User: Which surface does this 63-residue minibinder cover on its target, a DNA-binding MarR family transcriptional regulator from Acetobacteraceae?

Target: MSRTPSQDPSAPSAAVEEDDAPIARGATKGPLDDRLGFWLRLAQMTAFDMFNQAMSPLSLTPGRLGALLLIEAGTARRQTDLAEALRVKPPNMAVLLGGLEQEGLIRRVEDARNRRANILRLTPAGRALLRKAREREAAMETELASGLDATERAALITALRRIAERR

Starting binder: MSEEKIEQLEIIAEDIKEDIQYFEKQLEEGIKAGNPAKIKEAAKDFIGNIEELAEEAIRVLEE

The two are predicted to dock like this:
């Protein structure tokens, strides 16, 4: 009785090994597994990648989205106030706002009661874009938290706030 | 009513005027292009913008 091409019924190439999938996610094990700072860095990088995927169809960087949100809120009314709030150098803020204005997303409104000040406001296109951005951000937040139940999510936010507010 | 609230309402009124003008322009362009999808998107944007501006005005009155 002869066997066809293989005489070894346990040949490792055929049946035994599920190949190890590329292990990009959770890639580091060993001495870093208990290091809080290491996991915070990886989690932030993941969240940033998800942000970019969510916002790329709208051509929104964090800087552009942040500027639009502050203009909508009305808490930073002038270009210098936005530069300070976003920690962007004044020439770079001028370029960013000029681009938004050229794209028809914002406009400048003179403050009749303060001749030296211009108020930044969203245009109709800017308001519509920001509404779409909020929808994408909400979906991204849901996906980012999808591996956490409500109790875990709340506890994580509490812990992260404590860490961020240490000075 | 405070002068600050009156100014806020005036700004909201100007934003509403701009939104109407923008919608009319988008509608005209969509009709000329024969593009029903563009017309529908412009209408949805207009409705959403007006709703948000109305909510802003309500908040000003209720502060």
């Amino acid at each position: 009785m002869s066997r066809t091409p293989s005489q070894d019924p346990s040949a490792p190439s055929a049946a035994v090994e599920e190949d190890d999938a590329p292990i990009a996610r959770g890639a580091t094990k060993g001495p870093l597994d208990d290091r809080l700072g290491f996991w915070l860095r990886l989690a932030q990088m993941t969240a940033f990648d998800m942000f970019n995927q969510a916002m790329s169809p709208l051509s929104l960087t964090p800087g552009r989205l942040g500027a639009l949100l502050l203009i909508e809120a009305g808490t930073a009314r002038r270009q210098t106030d936005l530069a300070e709030a976003l920690r962007v150098k004044p020439p770079n803020m001028a370029v960013l706002l000029g681009g938004l204005e050229q794209e028809g997303l914002i406009r400048r409104v003179e403050d009749a009661r303060n001749r030296r000040a211009n108020i930044l406001r969203l245009t109709p296109a800017g308001r519509a874009l920001l509404r779409k951005a909020r929808e994408r951000e909400a979906a991204m937040e849901t996906e980012l938290a999808s591996g956490l139940d409500a109790t875990e999510r709340a506890a994580l936010i509490t812990a992260l706030r404590r860490i961020a507010e240490r000075r | 009513m405070s002068e600050e609230k009156i100014e806020q309402l005036e700004i909201i009124a100007e934003d509403i005027k701009e939104d109407i003008q923008y919608f009319e322009k988008q509608l005209e362009e969509g009709i000329k292009a024969g593009n029903p999808a563009k017309i529908k998107e412009a209408a949805k944007d207009f409705i959403g913008n007006i709703e948000e501006l109305a909510e802003e005005a309500i908040r000003v009155l209720e502060e």

Reply: Its two helices lie across an arginine-rich patch. Target strands supply R107 and R121, a helix supplies P124, R127, A128, R131, K132 and R134, and E72, R77, D111 and R113 lie nearby. All structures and binding changes here come from computed predictions of the interface, not measurements.

User: What does E3→H + E52→V do to the binder? E3 has no steady contact, while E52 salt-bridges target R131 and R134 near the like-charged E72.

Reply: Predicted binding is about unchanged, so the starting design remains the current lead. H3 stays free, V52 grazes E72, and binder D19 gains a bridge to R127. Lost attraction and relieved repulsion may cancel.

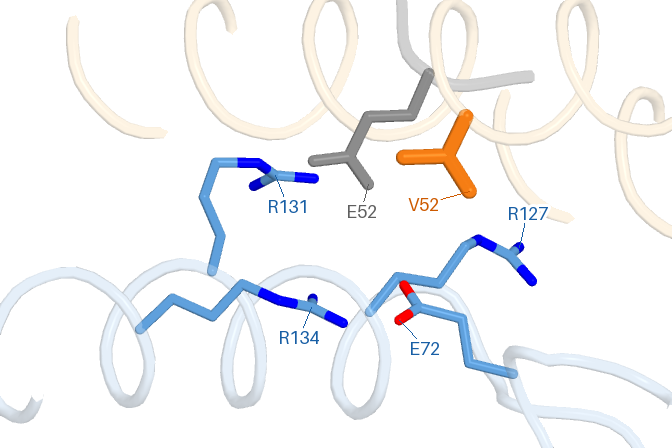
E52→V beside target E72, R127, R131 and R134, with the old side chain gray, the new one orange and target residues blue. Each close-up shows one of several predicted models, with close polar atoms joined by dashes; the text goes by what most predictions agree on, which may be fewer bonds.

User: And Q8→R + G30→A, in the first helix? Neither original residue steadily touches the target.

Reply: This variant is a better predicted binder and becomes the current lead. R8 only brushes target R77 and A30 touches nothing, so contacts don't explain it. Alanine may steady the helix better than glycine.

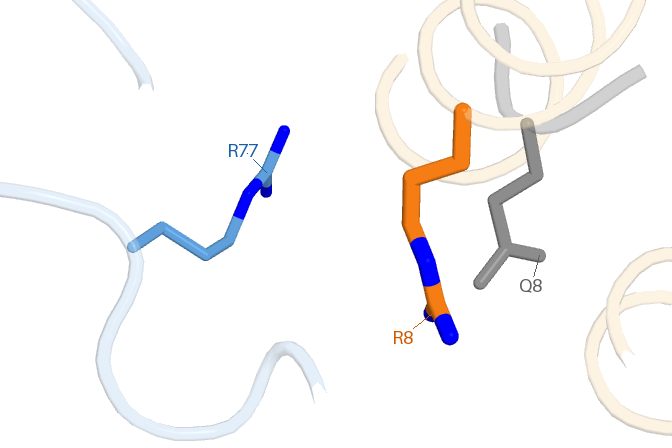
Q8→R near target R77.

User: Binder D15 bridges target R107, R121 and R127, and D19 meets P124 and R127. What about D15→Y + D19→F?

Reply: The result is a far poorer predicted binder, with no reliable placement on the target. Aromatic rings add bulk and remove two negative charges, which probably suits these arginines badly.

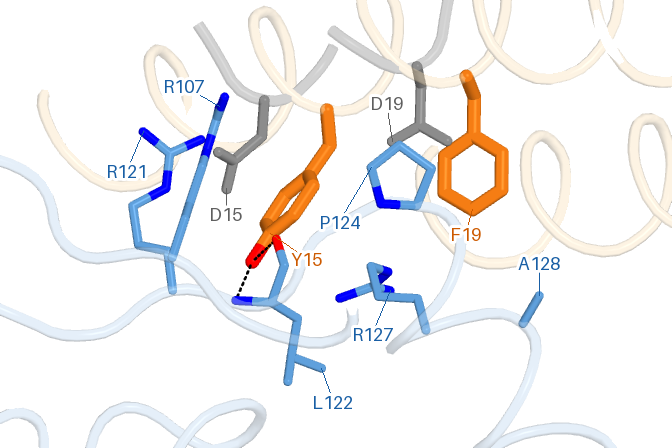
D15→Y + D19→F with target R107, R121, P124 and R127.

User: How about N49→W + L53→T in the second helix? N49 hydrogen-bonds to target R131 and the P124 backbone, and both residues rest against R127.

Reply: Predicted binding is much poorer, and the model cannot dock it confidently. Tryptophan may be too large to replace the amide's bonds, while threonine offers less packing than leucine.

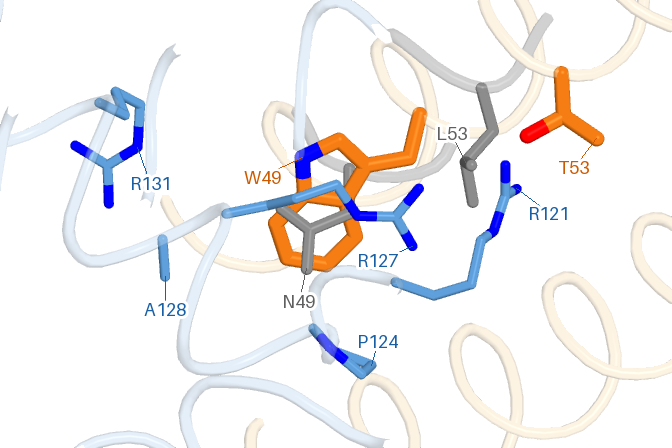
N49→W + L53→T with target P124, R127 and R131.

User: And D45→Y + N49→W? Besides N49's bonds, this involves D45, which lies against target A128 and has a backbone hydrogen bond with R131.

Reply: It too is a far poorer predicted binder, without a trustworthy pose. Two large rings may crowd the target helix, though neither change is tested alone.

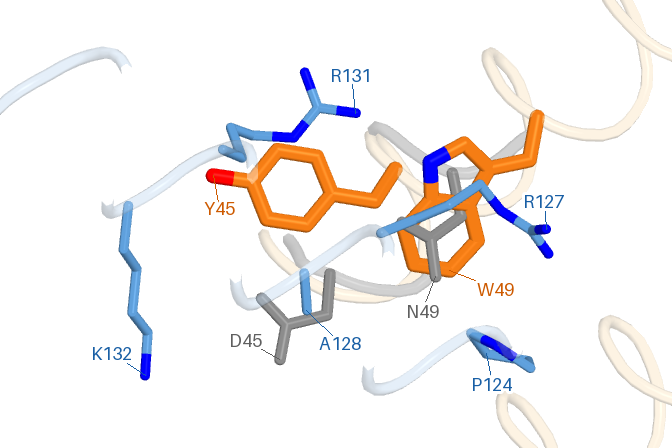
D45→Y + N49→W with target P124, R127, A128 and R131.

User: What of E7→Q + E52→S + L53→V? E7 sits near target D111 and bonds to the A112 backbone, E52 bridges R131 and R134, and L53 leans on R127.

Reply: They make a poorer predicted binder. Q7 hydrogen-bonds to D111 and V53 still meets R127, but S52 only skims E72 and R127. Binder D19 and N49 also lose packing, so the smaller side chains may loosen the fit.

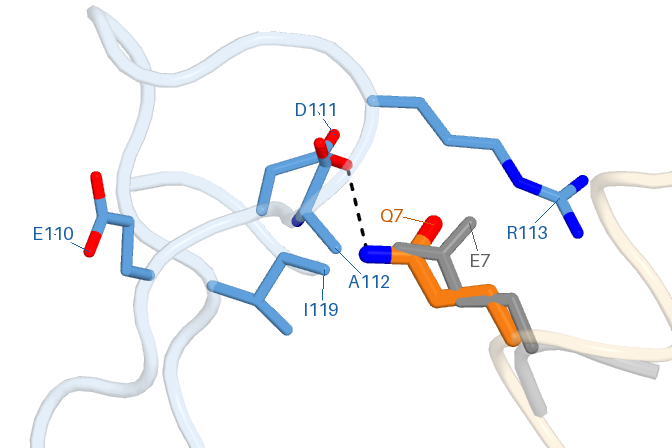
E7→Q beside target D111, A112 and R113.

User: Suppose N49→Q + L53→Y, altering the bonds to target P124 and R131 and the packing on R127?

Reply: Predicted binding falls sharply, and no dependable pose emerges. Glutamine keeps the amide but lengthens its reach, and tyrosine adds bulk, so either could spoil a close fit.

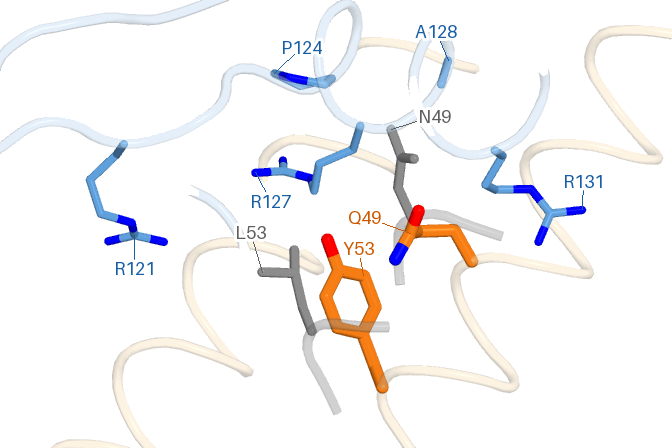
N49→Q + L53→Y with target P124, R127 and R131.

User: How does D45→N + E52→I fare? D45 touches target A128 and R131, and E52 pairs with R131 and R134.

Reply: It is a poorer predicted binder. N45 keeps the A128 contact and hydrogen-bonds to R131, while I52 settles against E72 and binder E7 loses its A112 bond. Removing two acids from a basic patch may be the cost.

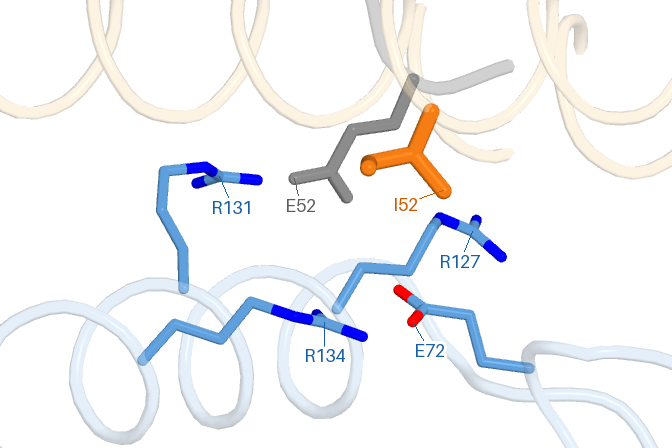
E52→I among target E72, R127, R131 and R134.

User: And E4→D + E52→Q? E4 just reaches target R77 and R113, and E52 has its two bridges beside E72.

Reply: A better predicted binder results, and it takes over as the current lead. D4 forms a salt bridge with R77, and Q52 hydrogen-bonds to E72 and R131, since an amide can both donate and accept. Either change could be responsible.

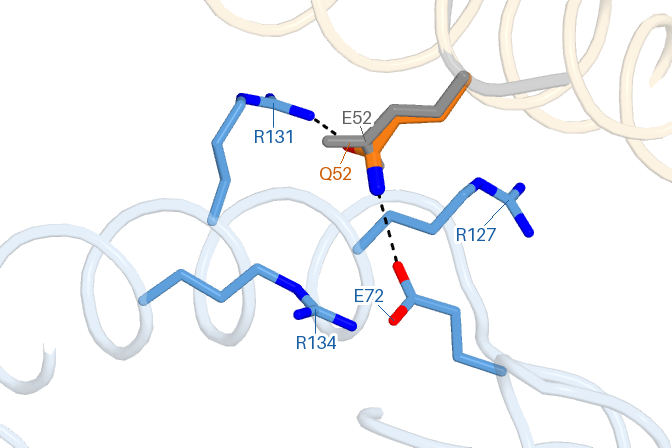
E52→Q among target E72, R127, R131 and R134.

User: What about K5→Q + D19→N? K5 makes no lasting contact, while D19 rests on target P124 and bridges R127.

Reply: That gives a poorer predicted binder. Q5 stays free and N19 keeps only P124. Elsewhere, binder D4 loses R77, E56 trades R121 for R127, and D45 gains K132. This reshuffling leaves the cause unclear.

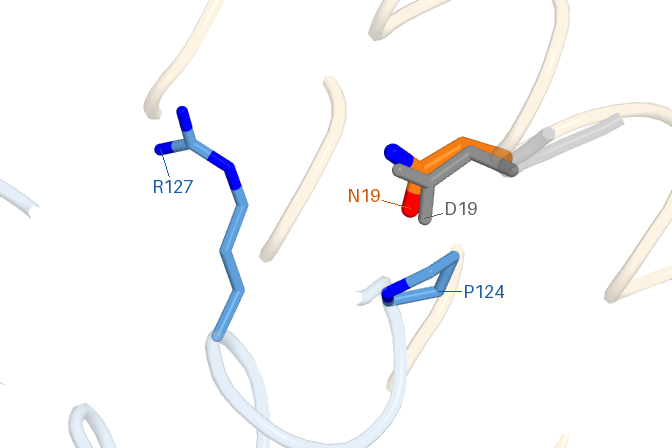
D19→N beside target P124 and R127.

User: Consider D15→S + D45→N + E56→R. D15 bridges three target arginines, D45 meets A128 and R131, and E56 bridges R121.

Reply: The variant is a much poorer predicted binder. S15 has just a backbone bond with R127, N45 holds A128 and R131, and R56 turns to E72. Binder E18 and G48 lose contacts too. Giving up the bridges at 15 and 56 probably matters most.

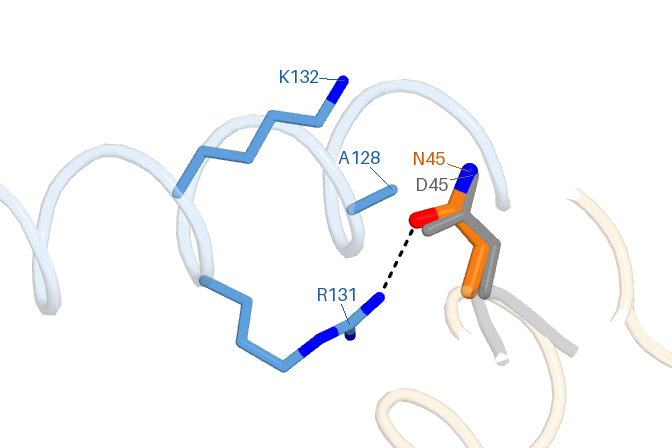
D45→N with target A128, R131 and K132.

User: And E7→A + E14→W + E18→S? E7 contacts target A112 and R113, E14 grazes R107, and E18 bridges R107 while lying against it and P124.

Reply: Predicted binding is far poorer. A7 loses its contacts, S18 scarcely reaches P124, and binder D4 lets go of R77. W14 packs against R107 and I11 against V109, but that apparently cannot replace the lost charge pairs.

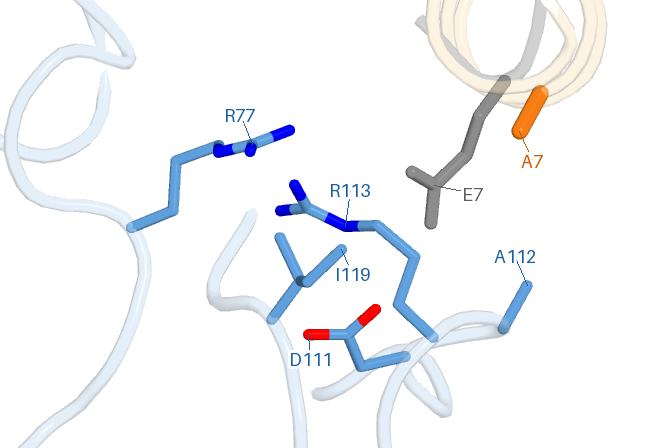
E7→A near target D111, A112 and R113.

User: What happens with N35→S + Q52→E? N35 is in a loop with no steady contact, and Q52 bonds to target E72 and R131.

Reply: This is a poorer predicted binder than the current lead. S35 remains free, and E52 bridges R131 but faces E72's like charge. Binder Y22 gains A125, while D19 loses R127. That lost bridge or the loop change could contribute.

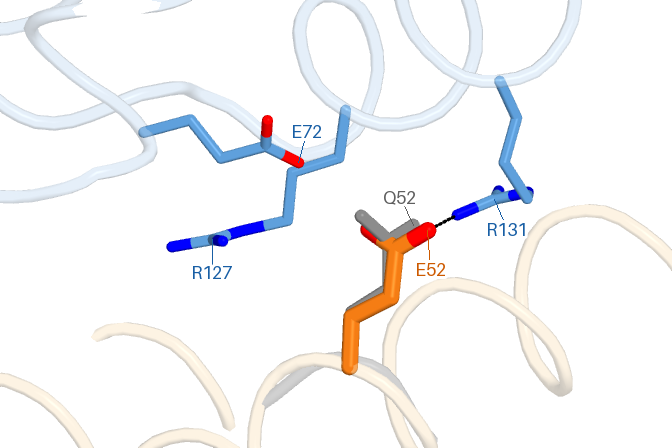
Q52→E among target E72, R127 and R131.

User: How about E14→N + E18→D + Y22→M? E14 brushes target R107, E18 engages R107 and P124, and Y22 lies on P124.

Reply: Together they yield a far poorer predicted binder. N14 touches nothing, yet D18 keeps the bridge, and both it and M22 meet P124. Contacts explain little of so large a drop, though glutamate's reach or the ring against proline may matter.

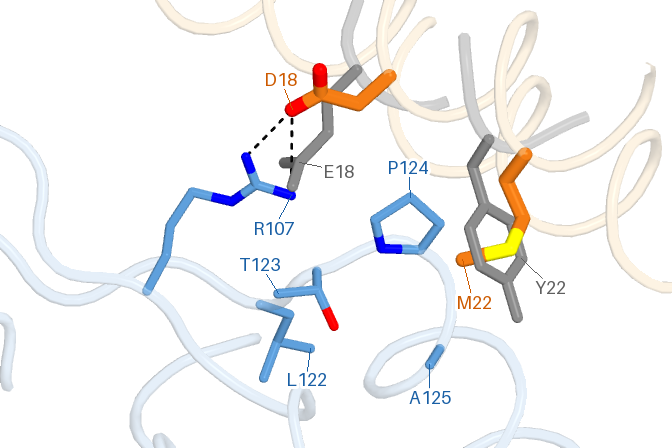
E18→D + Y22→M with target R107, P124 and A125.

User: And D19→N + E24→K + Q52→E? D19 meets target P124 and R127, E24 has no steady partner, and Q52 bonds to E72 and R131.

Reply: This combination is a better predicted binder and is now the current lead. N19 keeps P124, K24 stays free, and binder G48 loses its R131 bond. E52, still near E72, packs against R127 and bridges R127, R131 and R134, perhaps replacing D19 as a partner for R127. D19→N and Q52→E each appeared in a poorer variant, so context or K24 seems to matter.

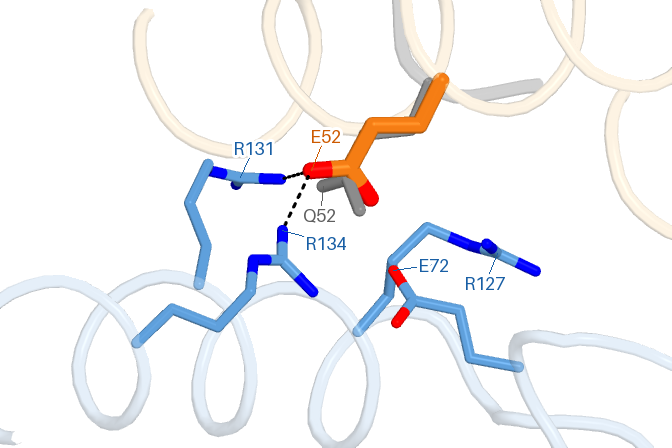
Q52→E among target E72, R127, R131 and R134.

User: What does D45→N + I50→L do? D45 touches target A128 and R131, and I50 has no regular contact.

Reply: It is neither a better nor a poorer predicted binder, so the current lead stands. N45 keeps both contacts and L50 makes none, although binder N19 and E52 lose some packing. The charge at 45 seems dispensable here.

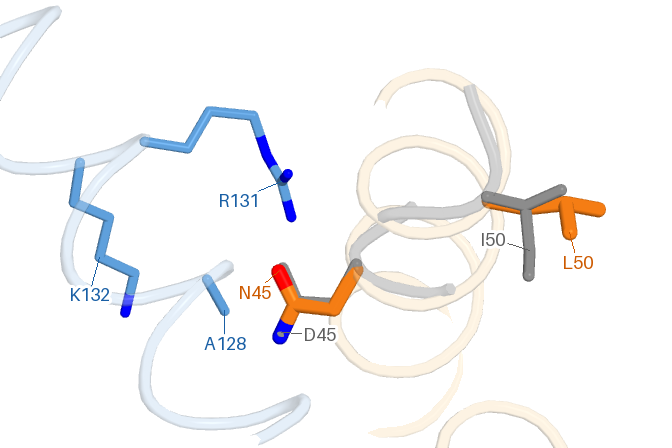
D45→N + I50→L with target A128, R131 and K132.

User: And Y22→D + E56→D, where Y22 rests on target P124 and E56 bridges R121?

Reply: Predicted binding becomes much poorer. D22 still touches P124, but D56 loses R121 and hardly reaches R127. Binder D15 loses R107 and E52 its R127 packing, while D45 gains K132. Aspartate is probably too short at 56, and may cover proline less well than tyrosine.

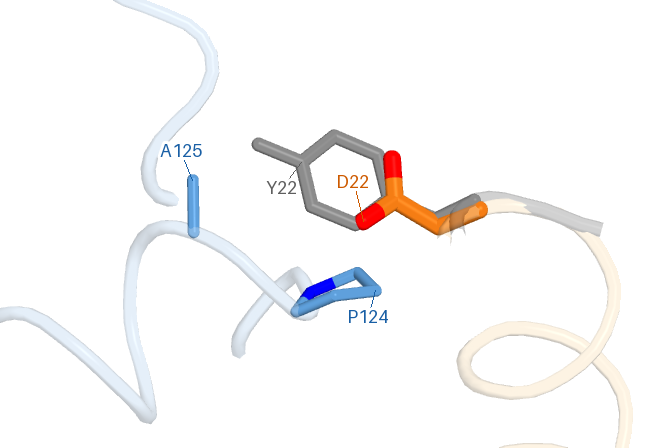
Y22→D beside target P124 and A125.

User: What about E3→D + E28→K? E3 grazes target R113, and E28 has no steady contact.

Reply: The variant is a comparable predicted binder and is not carried forward. Neither new residue holds on to the target, which fits positions outside the main interface.

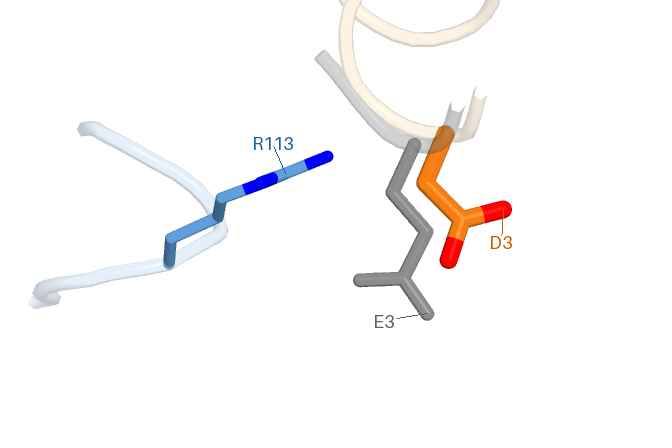
E3→D near target R113.

User: And E7→I + E41→D + D45→K? E7 sits near target D111, E41 bridges K132, and D45 meets A128 and R131.

Reply: It comes out a far poorer predicted binder, with no convincing pose. K45 would put positive charge near R131 and K132, and D41 might fall short of K132, but no change is isolated.

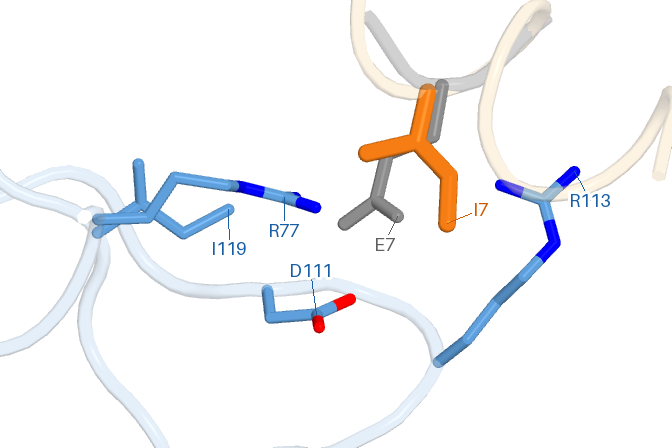
E7→I near target D111 and R113, with the variant laid onto the earlier design's pose.

User: Which design is best overall?

Reply: The current lead, carrying E4→D + Q8→R + D19→N + E24→K + G30→A, with position 52 back at glutamate. It is a far better predicted binder than the start, and its interface is confidently modelled.

Final binder: MSEDKIERLEIIAEDIKENIQYFKKQLEEAIKAGNPAKIKEAAKDFIGNIEELAEEAIRVLEE

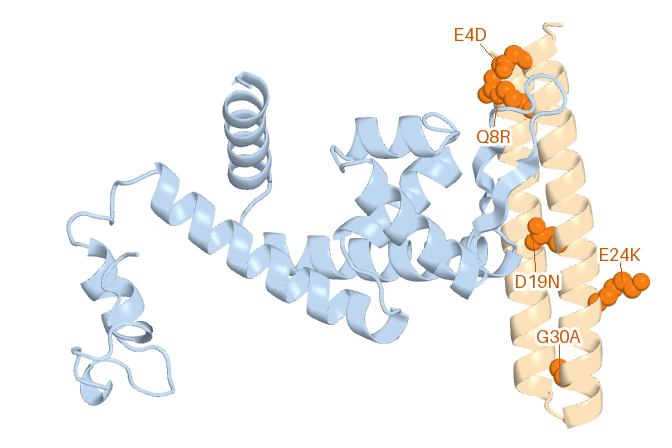
The whole final complex, with the target pale blue, the binder pale orange and side chains that differ from the start as orange spheres.

User: So what does this target want from a binder?

Reply: The predictions favor acids that reach its basic residues: binder D15 and E18 for R107, D15 and E56 for R121, and E41 for K132. E52 can bridge R127, R131 and R134, though glutamine also serves there, depending on context.

Among those charges, they favor the small amide N49 bonding to the P124 backbone and R131, hydrophobic I11 and L53 against R121 and R127, and Y22 on P124. Position 45 suits a compact aspartate or asparagine against A128.

They disfavor bulky rings at 15, 19, 45, 49 and 53, positive charge at 45 or 56, and shorter side chains at 18, 22 and 56. Because the changes came in groups, these are inferences about combinations. Every improvement left D15, E18, Y22, N49, L53 and E56 in place.